Interviewer: The target is a radical SAM protein from a Thermoprotei archaeon, possibly just one domain of it: MKGVVGVSHVSLSSIVEMPALVEEISQIQELDEKRWMGYQTGIETGSPRFIRKLMPFKPYPFKPEEWPEVVEEAFSISTENNWIPVAMLIVNLLGENEDDVVRTTKLVERLKDYKSLVIPFLYGP

The starting design is a 65-residue minibinder: MIKVIPLYGLDPEEKEEALKELLEITDEIYAGDPKVARRIKRFVRLMYEIFRKSPNAYPKFVFIS

In silico complex, binder last:
Amino acid sequence: MKGVVGVSHVSLSSIVEMPALVEEISQIQELDEKRWMGYQTGIETGSPRFIRKLMPFKPYPFKPEEWPEVVEEAFSISTENNWIPVAMLIVNLLGENEDDVVRTTKLVERLKDYKSLVIPFLYGP
Amino acid sequence: MIKVIPLYGLDPEEKEEALKELLEITDEIYAGDPKVARRIKRFVRLMYEIFRKSPNAYPKFVFIS
């Protein structure tokens, strides 16, 4: 077991907006390669279409079309500062189509090499 | 019902067994909608392939039915 602290929900947009704050918190918590801080967050979907339809303010201040890039940048900033996203996906919600799911898969492939816990929540009928 | 299937901390044989379990659960949950079952199984297989090669990702699947 390693020292993992911090279970607060943090938005991915906030990380991208304030990377200097992420770095400062990492320094205060004395994080390094052997001491990481986990945080809970939501990716939800990798589809700008579905973000726009379901939760258009999720990416604020960024636009829904920027969401995949916001997510990846937040993961990059997190890894650079020894933060571990515990990142949730929502799959098979009403109104989601095949292309939306493909886009989520493509986003996950872009994220695969960052340290993270990725949790798809698969909704049934 | 909530079922949780982690895909991390497993050797290759255990990962294959976890995949079989994931696909079986998917067929059970989505039995009434074969199109959705196929879509979700494809998603599960793609996620498996992505993560079995990744040393830094720790996926776990949560089914809510």

Where do they meet?

Designer: The binder's second strand pairs with the target's strand around S116 to L122. Its second helix lies against that strand and the target helix spanning E98 to K112, while its first helix reaches the target's tail. Every structure and change in binding here is predicted, not measured. Each round mutates the best binder so far, the incumbent.

Interviewer: Start with V36T. This valine, in the second helix, grazes target N92. Is the mutation affinity-enhancing, affinity-reducing or neutral?

Designer: Affinity-reducing, by prediction. No reliable bound arrangement emerges. So light a contact hardly explains that, though threonine's hydroxyl may suit the helix's packing poorly.

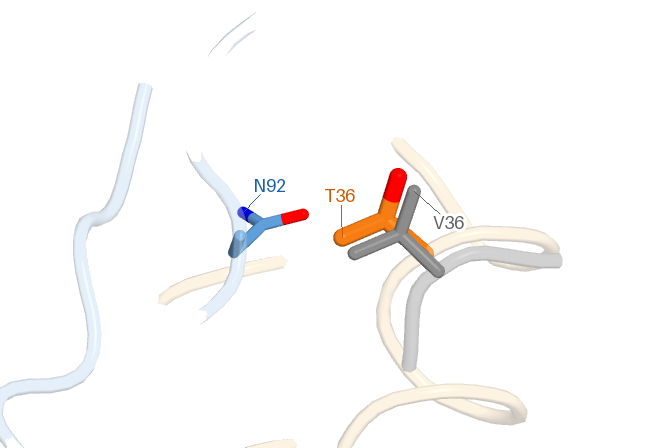
V36T beside target N92, with the old side chain gray, the new one orange and target residues blue. Each close-up shows one of several predicted models, with close polar atoms joined by dashes; the discussion ignores those that don't recur across predictions.

Interviewer: Next is Y30E+F43I+V62A. In the first helix, Y30 rests on the target's tail and hydrogen-bonds to the backbone of its Y123. F43, in the second, sits against target V91, V101, P120 and L122, and the strand's V62 against target F121. How does this compare with the incumbent?

Designer: It probably underperforms by a wide margin, and the model cannot place it confidently. All the replacements shed nonpolar surface, a plausible cause, but I can't apportion blame.

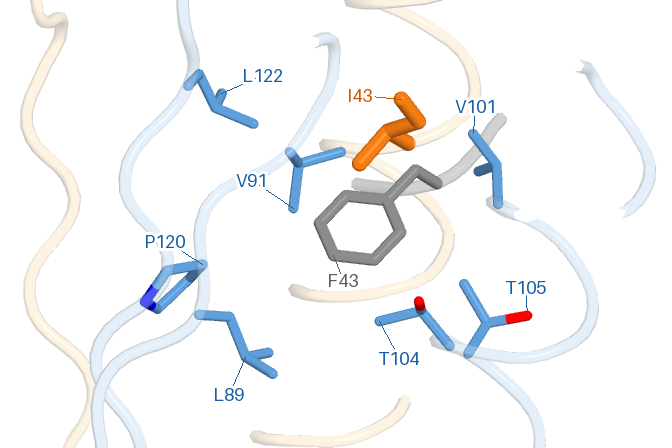
F43I among target V91, V101, P120 and L122.

Interviewer: A57, at the start of the pairing strand, brushes target K112, Y114 and S116. Does A57N cost us anything?

Designer: Yes, a large predicted loss, with no dependable docking. Perhaps that corner has little room for more than a methyl group.

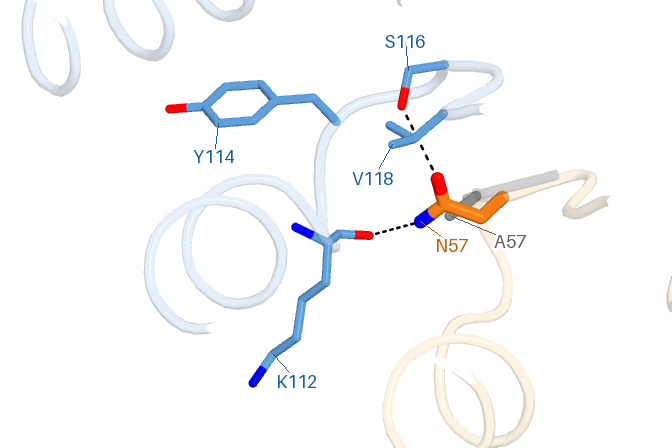
A57N near target K112, Y114 and S116.

Interviewer: M47, in the second helix, leans on target V108. Could M47Y cost some grip?

Designer: Yes, the modelled grip loosens, and the placement becomes uncertain. A rigid ring with a polar tip may fit badly where a flexible, nonpolar chain sat.

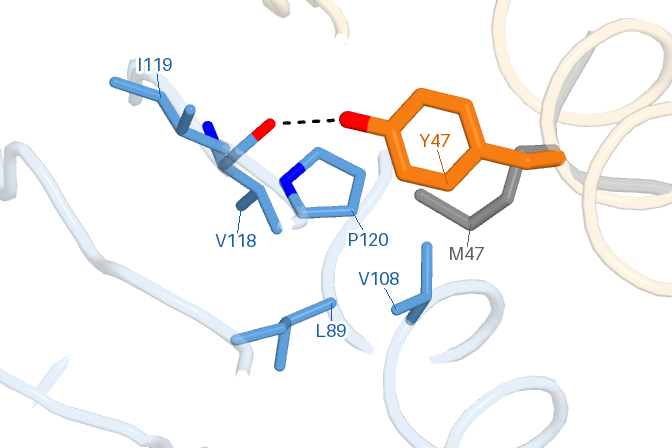
M47Y with target V108, V118 and P120.

Interviewer: P59 lies within the pairing strand, just reaching target V118. After P59A, how well does it bind?

Designer: Probably far better, and this becomes the incumbent. Alanine itself only skims target L117 and V118, but binder Y58 gains a backbone hydrogen bond to V118. Binder Y8 also settles on target L117, and A57 on target K112. Proline restricts the backbone and lacks an amide hydrogen, so removing it likely lets the strand pair more regularly.

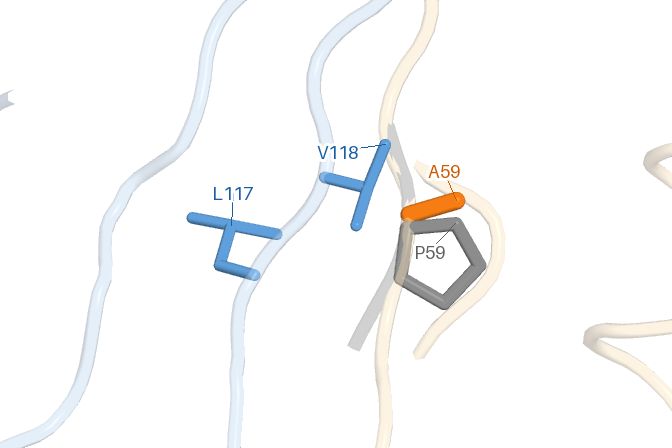
P59A opposite target L117 and V118.

Interviewer: Before I order V44I+M47L+Y58K, does it hurt binding? In the second helix, V44 has no consistent target contact, and M47 now meets target T105 and V108. Y58 pairs with target S116 and V118 and covers L117.

Designer: No, it's predicted to help, and all three carry forward. I44 reaches target L122, L47 keeps methionine's contacts, and K58 keeps the backbone pairing while giving up L117. Isoleucine's extra carbon may fill a gap, but no mutation is isolated.

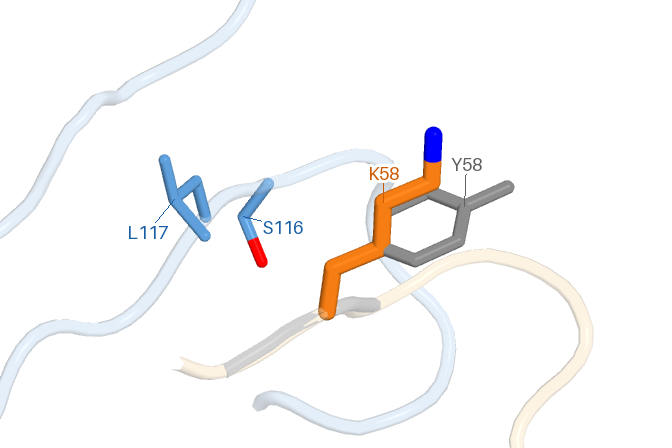
Y58K alongside target S116 and L117.

Interviewer: Binder V62 pairs with the backbone of target P120 and L122, its side chain on F121. How would you categorise V62K?

Designer: As computed, affinity-reducing. Lysine keeps those contacts and adds target I119, but binder F43 slips off target P120 and L122. A branched, nonpolar valine may hold this strand in position better.

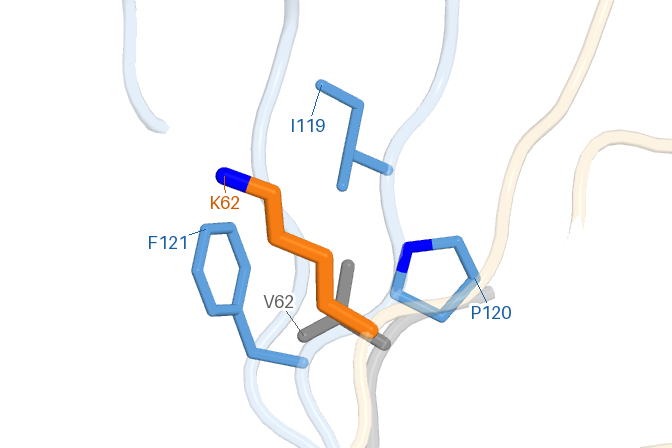
V62K over target I119, P120 and F121.

Interviewer: Evaluate I29F+I40L+I64Y. I29, in the first helix, grazes the target's tail. I40, in the second, touches target N92 and L122, and I64, near the strand's end, lies on target F121 and Y123.

Designer: It probably falls short of the incumbent. L40 and Y64 preserve the old contacts and F29 meets target G124, yet binder F43 again leaves P120 and L122. The added bulk may disturb the helix's seating, though the culprit is unclear.

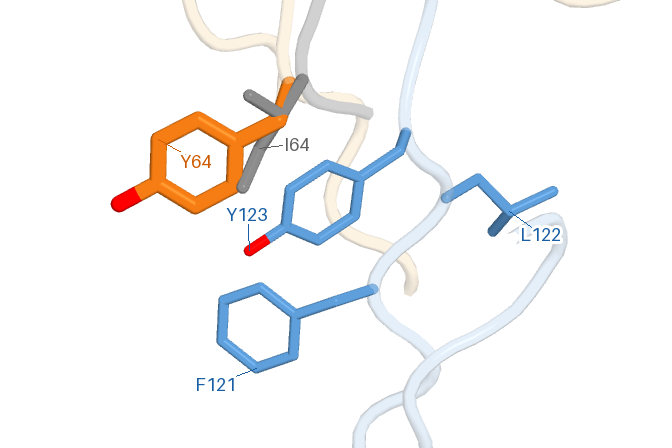
I64Y against target F121, L122 and Y123.

Interviewer: I40L+L46G+I50Y is all in the second helix. Besides I40's contacts, L46 rests on target T105, and I50 on target V108 and E109. Any cost?

Designer: Yes, a heavy one in the prediction, which finds no convincing complex. Glycine removes a side chain and tends to destabilise helices, making it a suspect, but either companion could contribute.

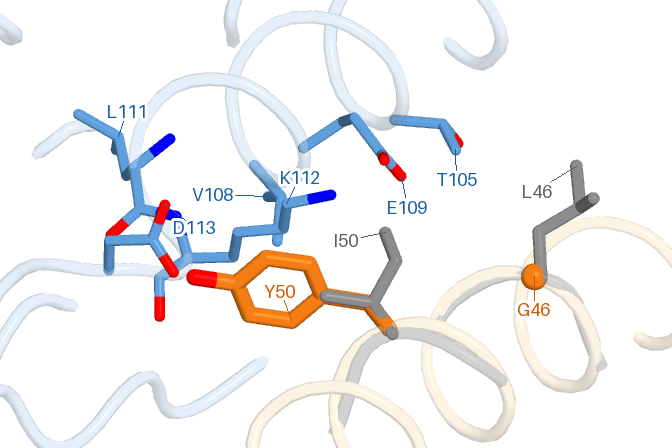
I50Y and L46G, laid onto the earlier design's pose, near target T105, V108 and E109.

Interviewer: Loop residue S54 hydrogen-bonds to the backbone of target K112, and the terminal S65 skims target G124. Could S54N+S65N weaken the grip?

Designer: No, the predicted grip tightens, giving a new incumbent. N54 keeps the hydrogen bond and N65 lightly touches target G124 and P125. Binder N56 actually loses its bond to target D113, so the contacts don't explain the gain.

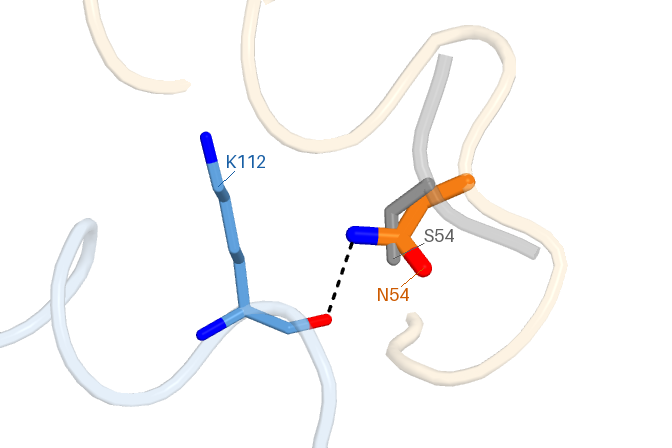
S54N beside target K112.

Interviewer: How well does it bind after I29V+A57L+I64M? I29 and A57 touch the target only lightly, while I64 still lies on its F121 and Y123.

Designer: Probably far less well. V29 meets target P125, M64 retains isoleucine's contacts, and L57 presses on target V108, L111 and K112. Meanwhile binder Y30 loses its packing on target Y123 and G124. Crowding at 57 would agree with A57N, though this combination can't establish it.

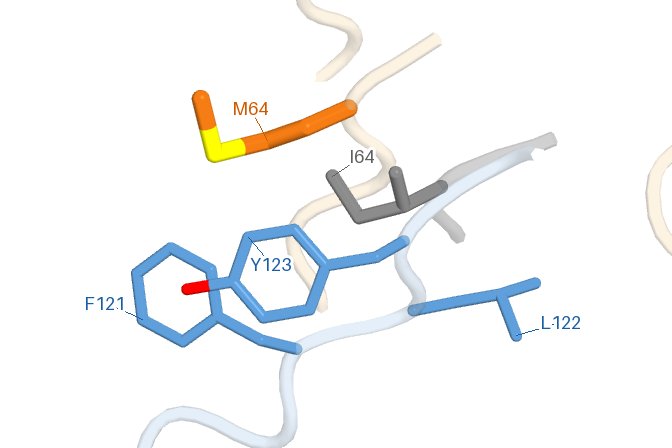
I64M with target F121, L122 and Y123.

Interviewer: Suppose I order F43D, replacing the ring that spans target V91, V101, P120 and L122. Does binding suffer?

Designer: Yes, severely, according to the model. Of those partners aspartate keeps only V101, and it sits near the like charge of target E96. Lost hydrophobic packing and repulsion probably both contribute.

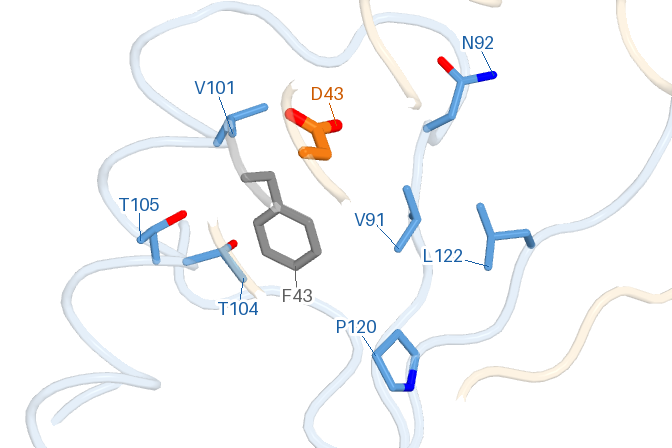
F43D amid target V91, V101, P120 and L122.

Interviewer: Categorise Y30Q. That's the binder tyrosine lying along target Y123 to P125 and bonding to the backbone there.

Designer: Strongly affinity-reducing in the prediction. Glutamine merely brushes the tail, and the hydrogen bond disappears. It seems unable to replace the ring's flat surface and the hydroxyl's reach, which also fits the variant containing Y30E.

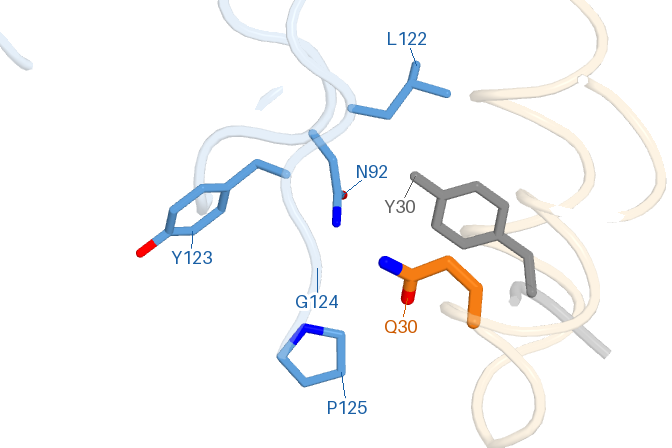
Y30Q by target Y123, G124 and P125.

Interviewer: Binder I50 sits on target V108 and E109. How does I50K measure up to the incumbent?

Designer: It probably trails far behind, and no trustworthy pose appears. Lysine might in principle pair with E109, but a compact nonpolar cover for V108 seems to matter more.

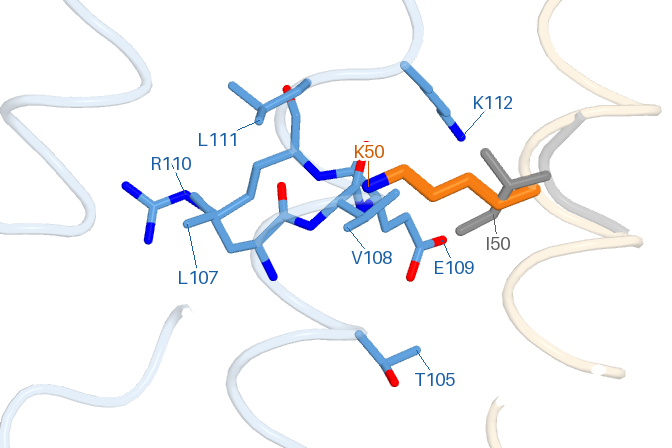
I50K, laid onto the earlier design's pose, near target V108, E109 and K112.

Interviewer: Does I40L+F61Y cost anything? I40 now touches target L122, and F61, in the pairing strand, touches target P120.

Designer: Yes, much predicted binding is lost. The pose shifts: L40 moves to target V91 and N92, Y61 to target V108 and V118, and binder F43 leaves P120 and L122. The new hydroxyl may be awkward to bury, but I40L also appears in two earlier losses, so either could be responsible.

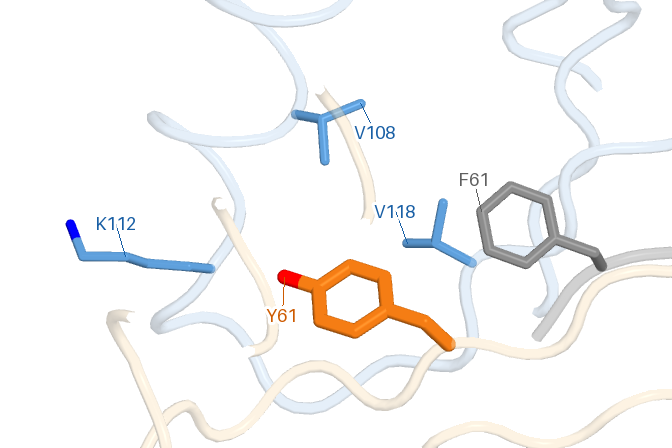
F61Y, with the old binder laid onto the new pose, near target V108, K112 and V118.

Interviewer: Binder K60 pairs with the backbone of target V118 and lies across I119. Could K60R loosen the grip?

Designer: No, the modelled grip stays about the same, and the incumbent stands. Arginine keeps both contacts and adds target L117. Either long, positive side chain can apparently do this job.

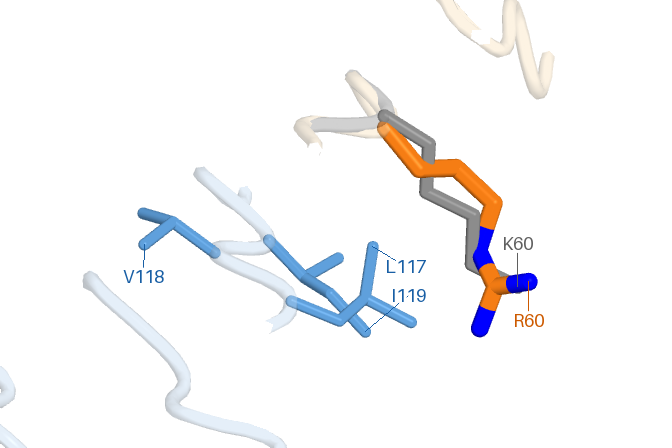
K60R across target L117, V118 and I119.

Interviewer: F43I+K58R changes the ring in the target's hydrophobic patch and a lysine that pairs through its backbone. How well does that bind?

Designer: Probably much less well. R58 keeps the pairing, whereas I43 holds target V91 and V101 but misses P120 and L122. Binder I44 loses L122 too. I suspect isoleucine's shorter reach, given the other variants at 43, although it is never tried alone.

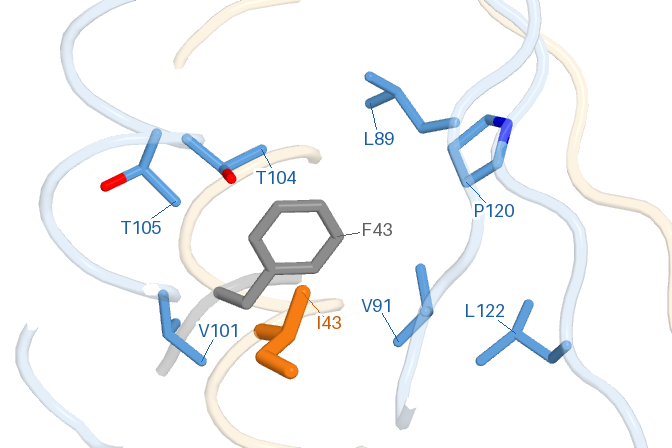
F43I with target V91, V101, P120 and L122.

Interviewer: Before R39A+I40F goes on the order sheet, does it hurt? In the second helix, R39 lies along target N97, E98 and V101, and I40 on target L122.

Designer: Yes, predicted binding drops sharply. A39 still touches E98 and V101, and F40 meets target V91 and L122, but binder F43 and I44 both lose L122. The new ring may displace its neighbours, and losing a positive charge beside E98 may also count.

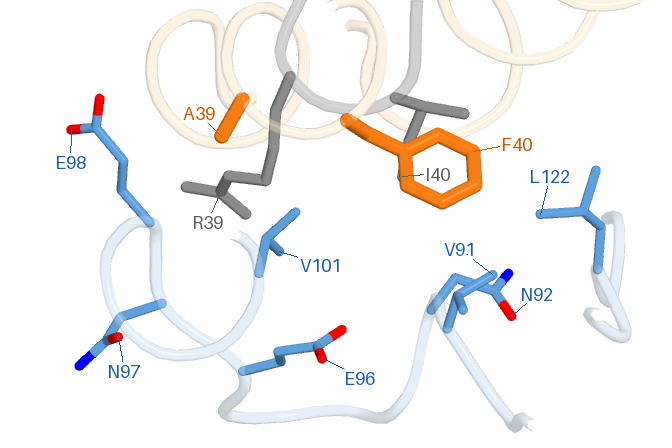
R39A and I40F near target V91, E98, V101 and L122.

Interviewer: Which category for L46F+F51M? Both are in the second helix, L46 against target T105 and F51 against target V108 and V118.

Designer: Markedly affinity-reducing, as modelled. F46 stays on T105, while M51 has no lasting target contact. Losing the ring that bridges the target's helix and strand is a likely reason, though L46F may share the blame.

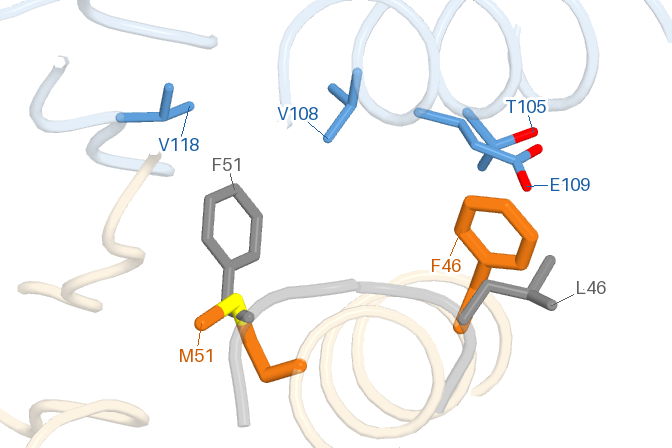
L46F and F51M with target T105, V108 and V118.

Interviewer: Which design comes out best overall?

Designer: The one carrying V44I+M47L+S54N+Y58K+P59A+S65N. It is predicted to bind far better than the start, with a confidently modelled interface: MIKVIPLYGLDPEEKEEALKELLEITDEIYAGDPKVARRIKRFIRLLYEIFRKNPNAKAKFVFIN

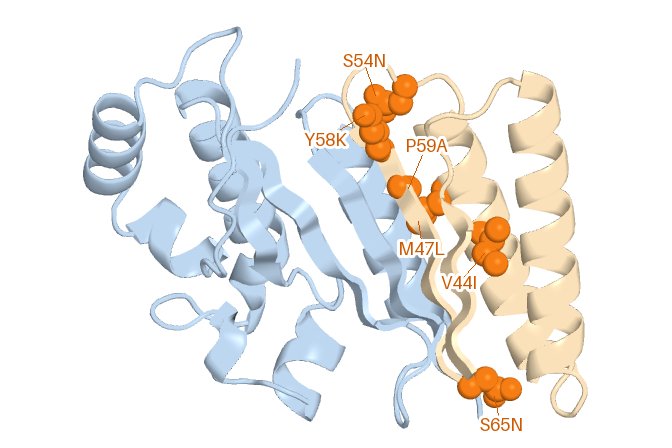
The final complex, target pale blue and binder pale orange, with side chains that differ from the start as orange spheres.

Interviewer: So what does this target want from a binder?

Designer: The predictions favor regular backbone pairing from target S116 to G124, carried by binder positions 56, 58, 60, 62 and 64, with no proline at 59. Valine is preferred to lysine at 62, while 60 accepts lysine or arginine.

They also favor a closely fitted hydrophobic face on the second helix. F43 spans target V91, V101, P120 and L122, with isoleucines at 40 and 44 covering L122. L46, L47 and I50 line the target helix, and F51 bridges to the target strand, although several of these are only changed in combination. At the edges, keep Y30 on the target's tail and a small residue at 57.

Avoid aspartate at 43, lysine at 50 and tyrosine at 47, and be wary of extra bulk. Several variants add contacts yet lose predicted binding, often as F43 slips away from target P120 and L122.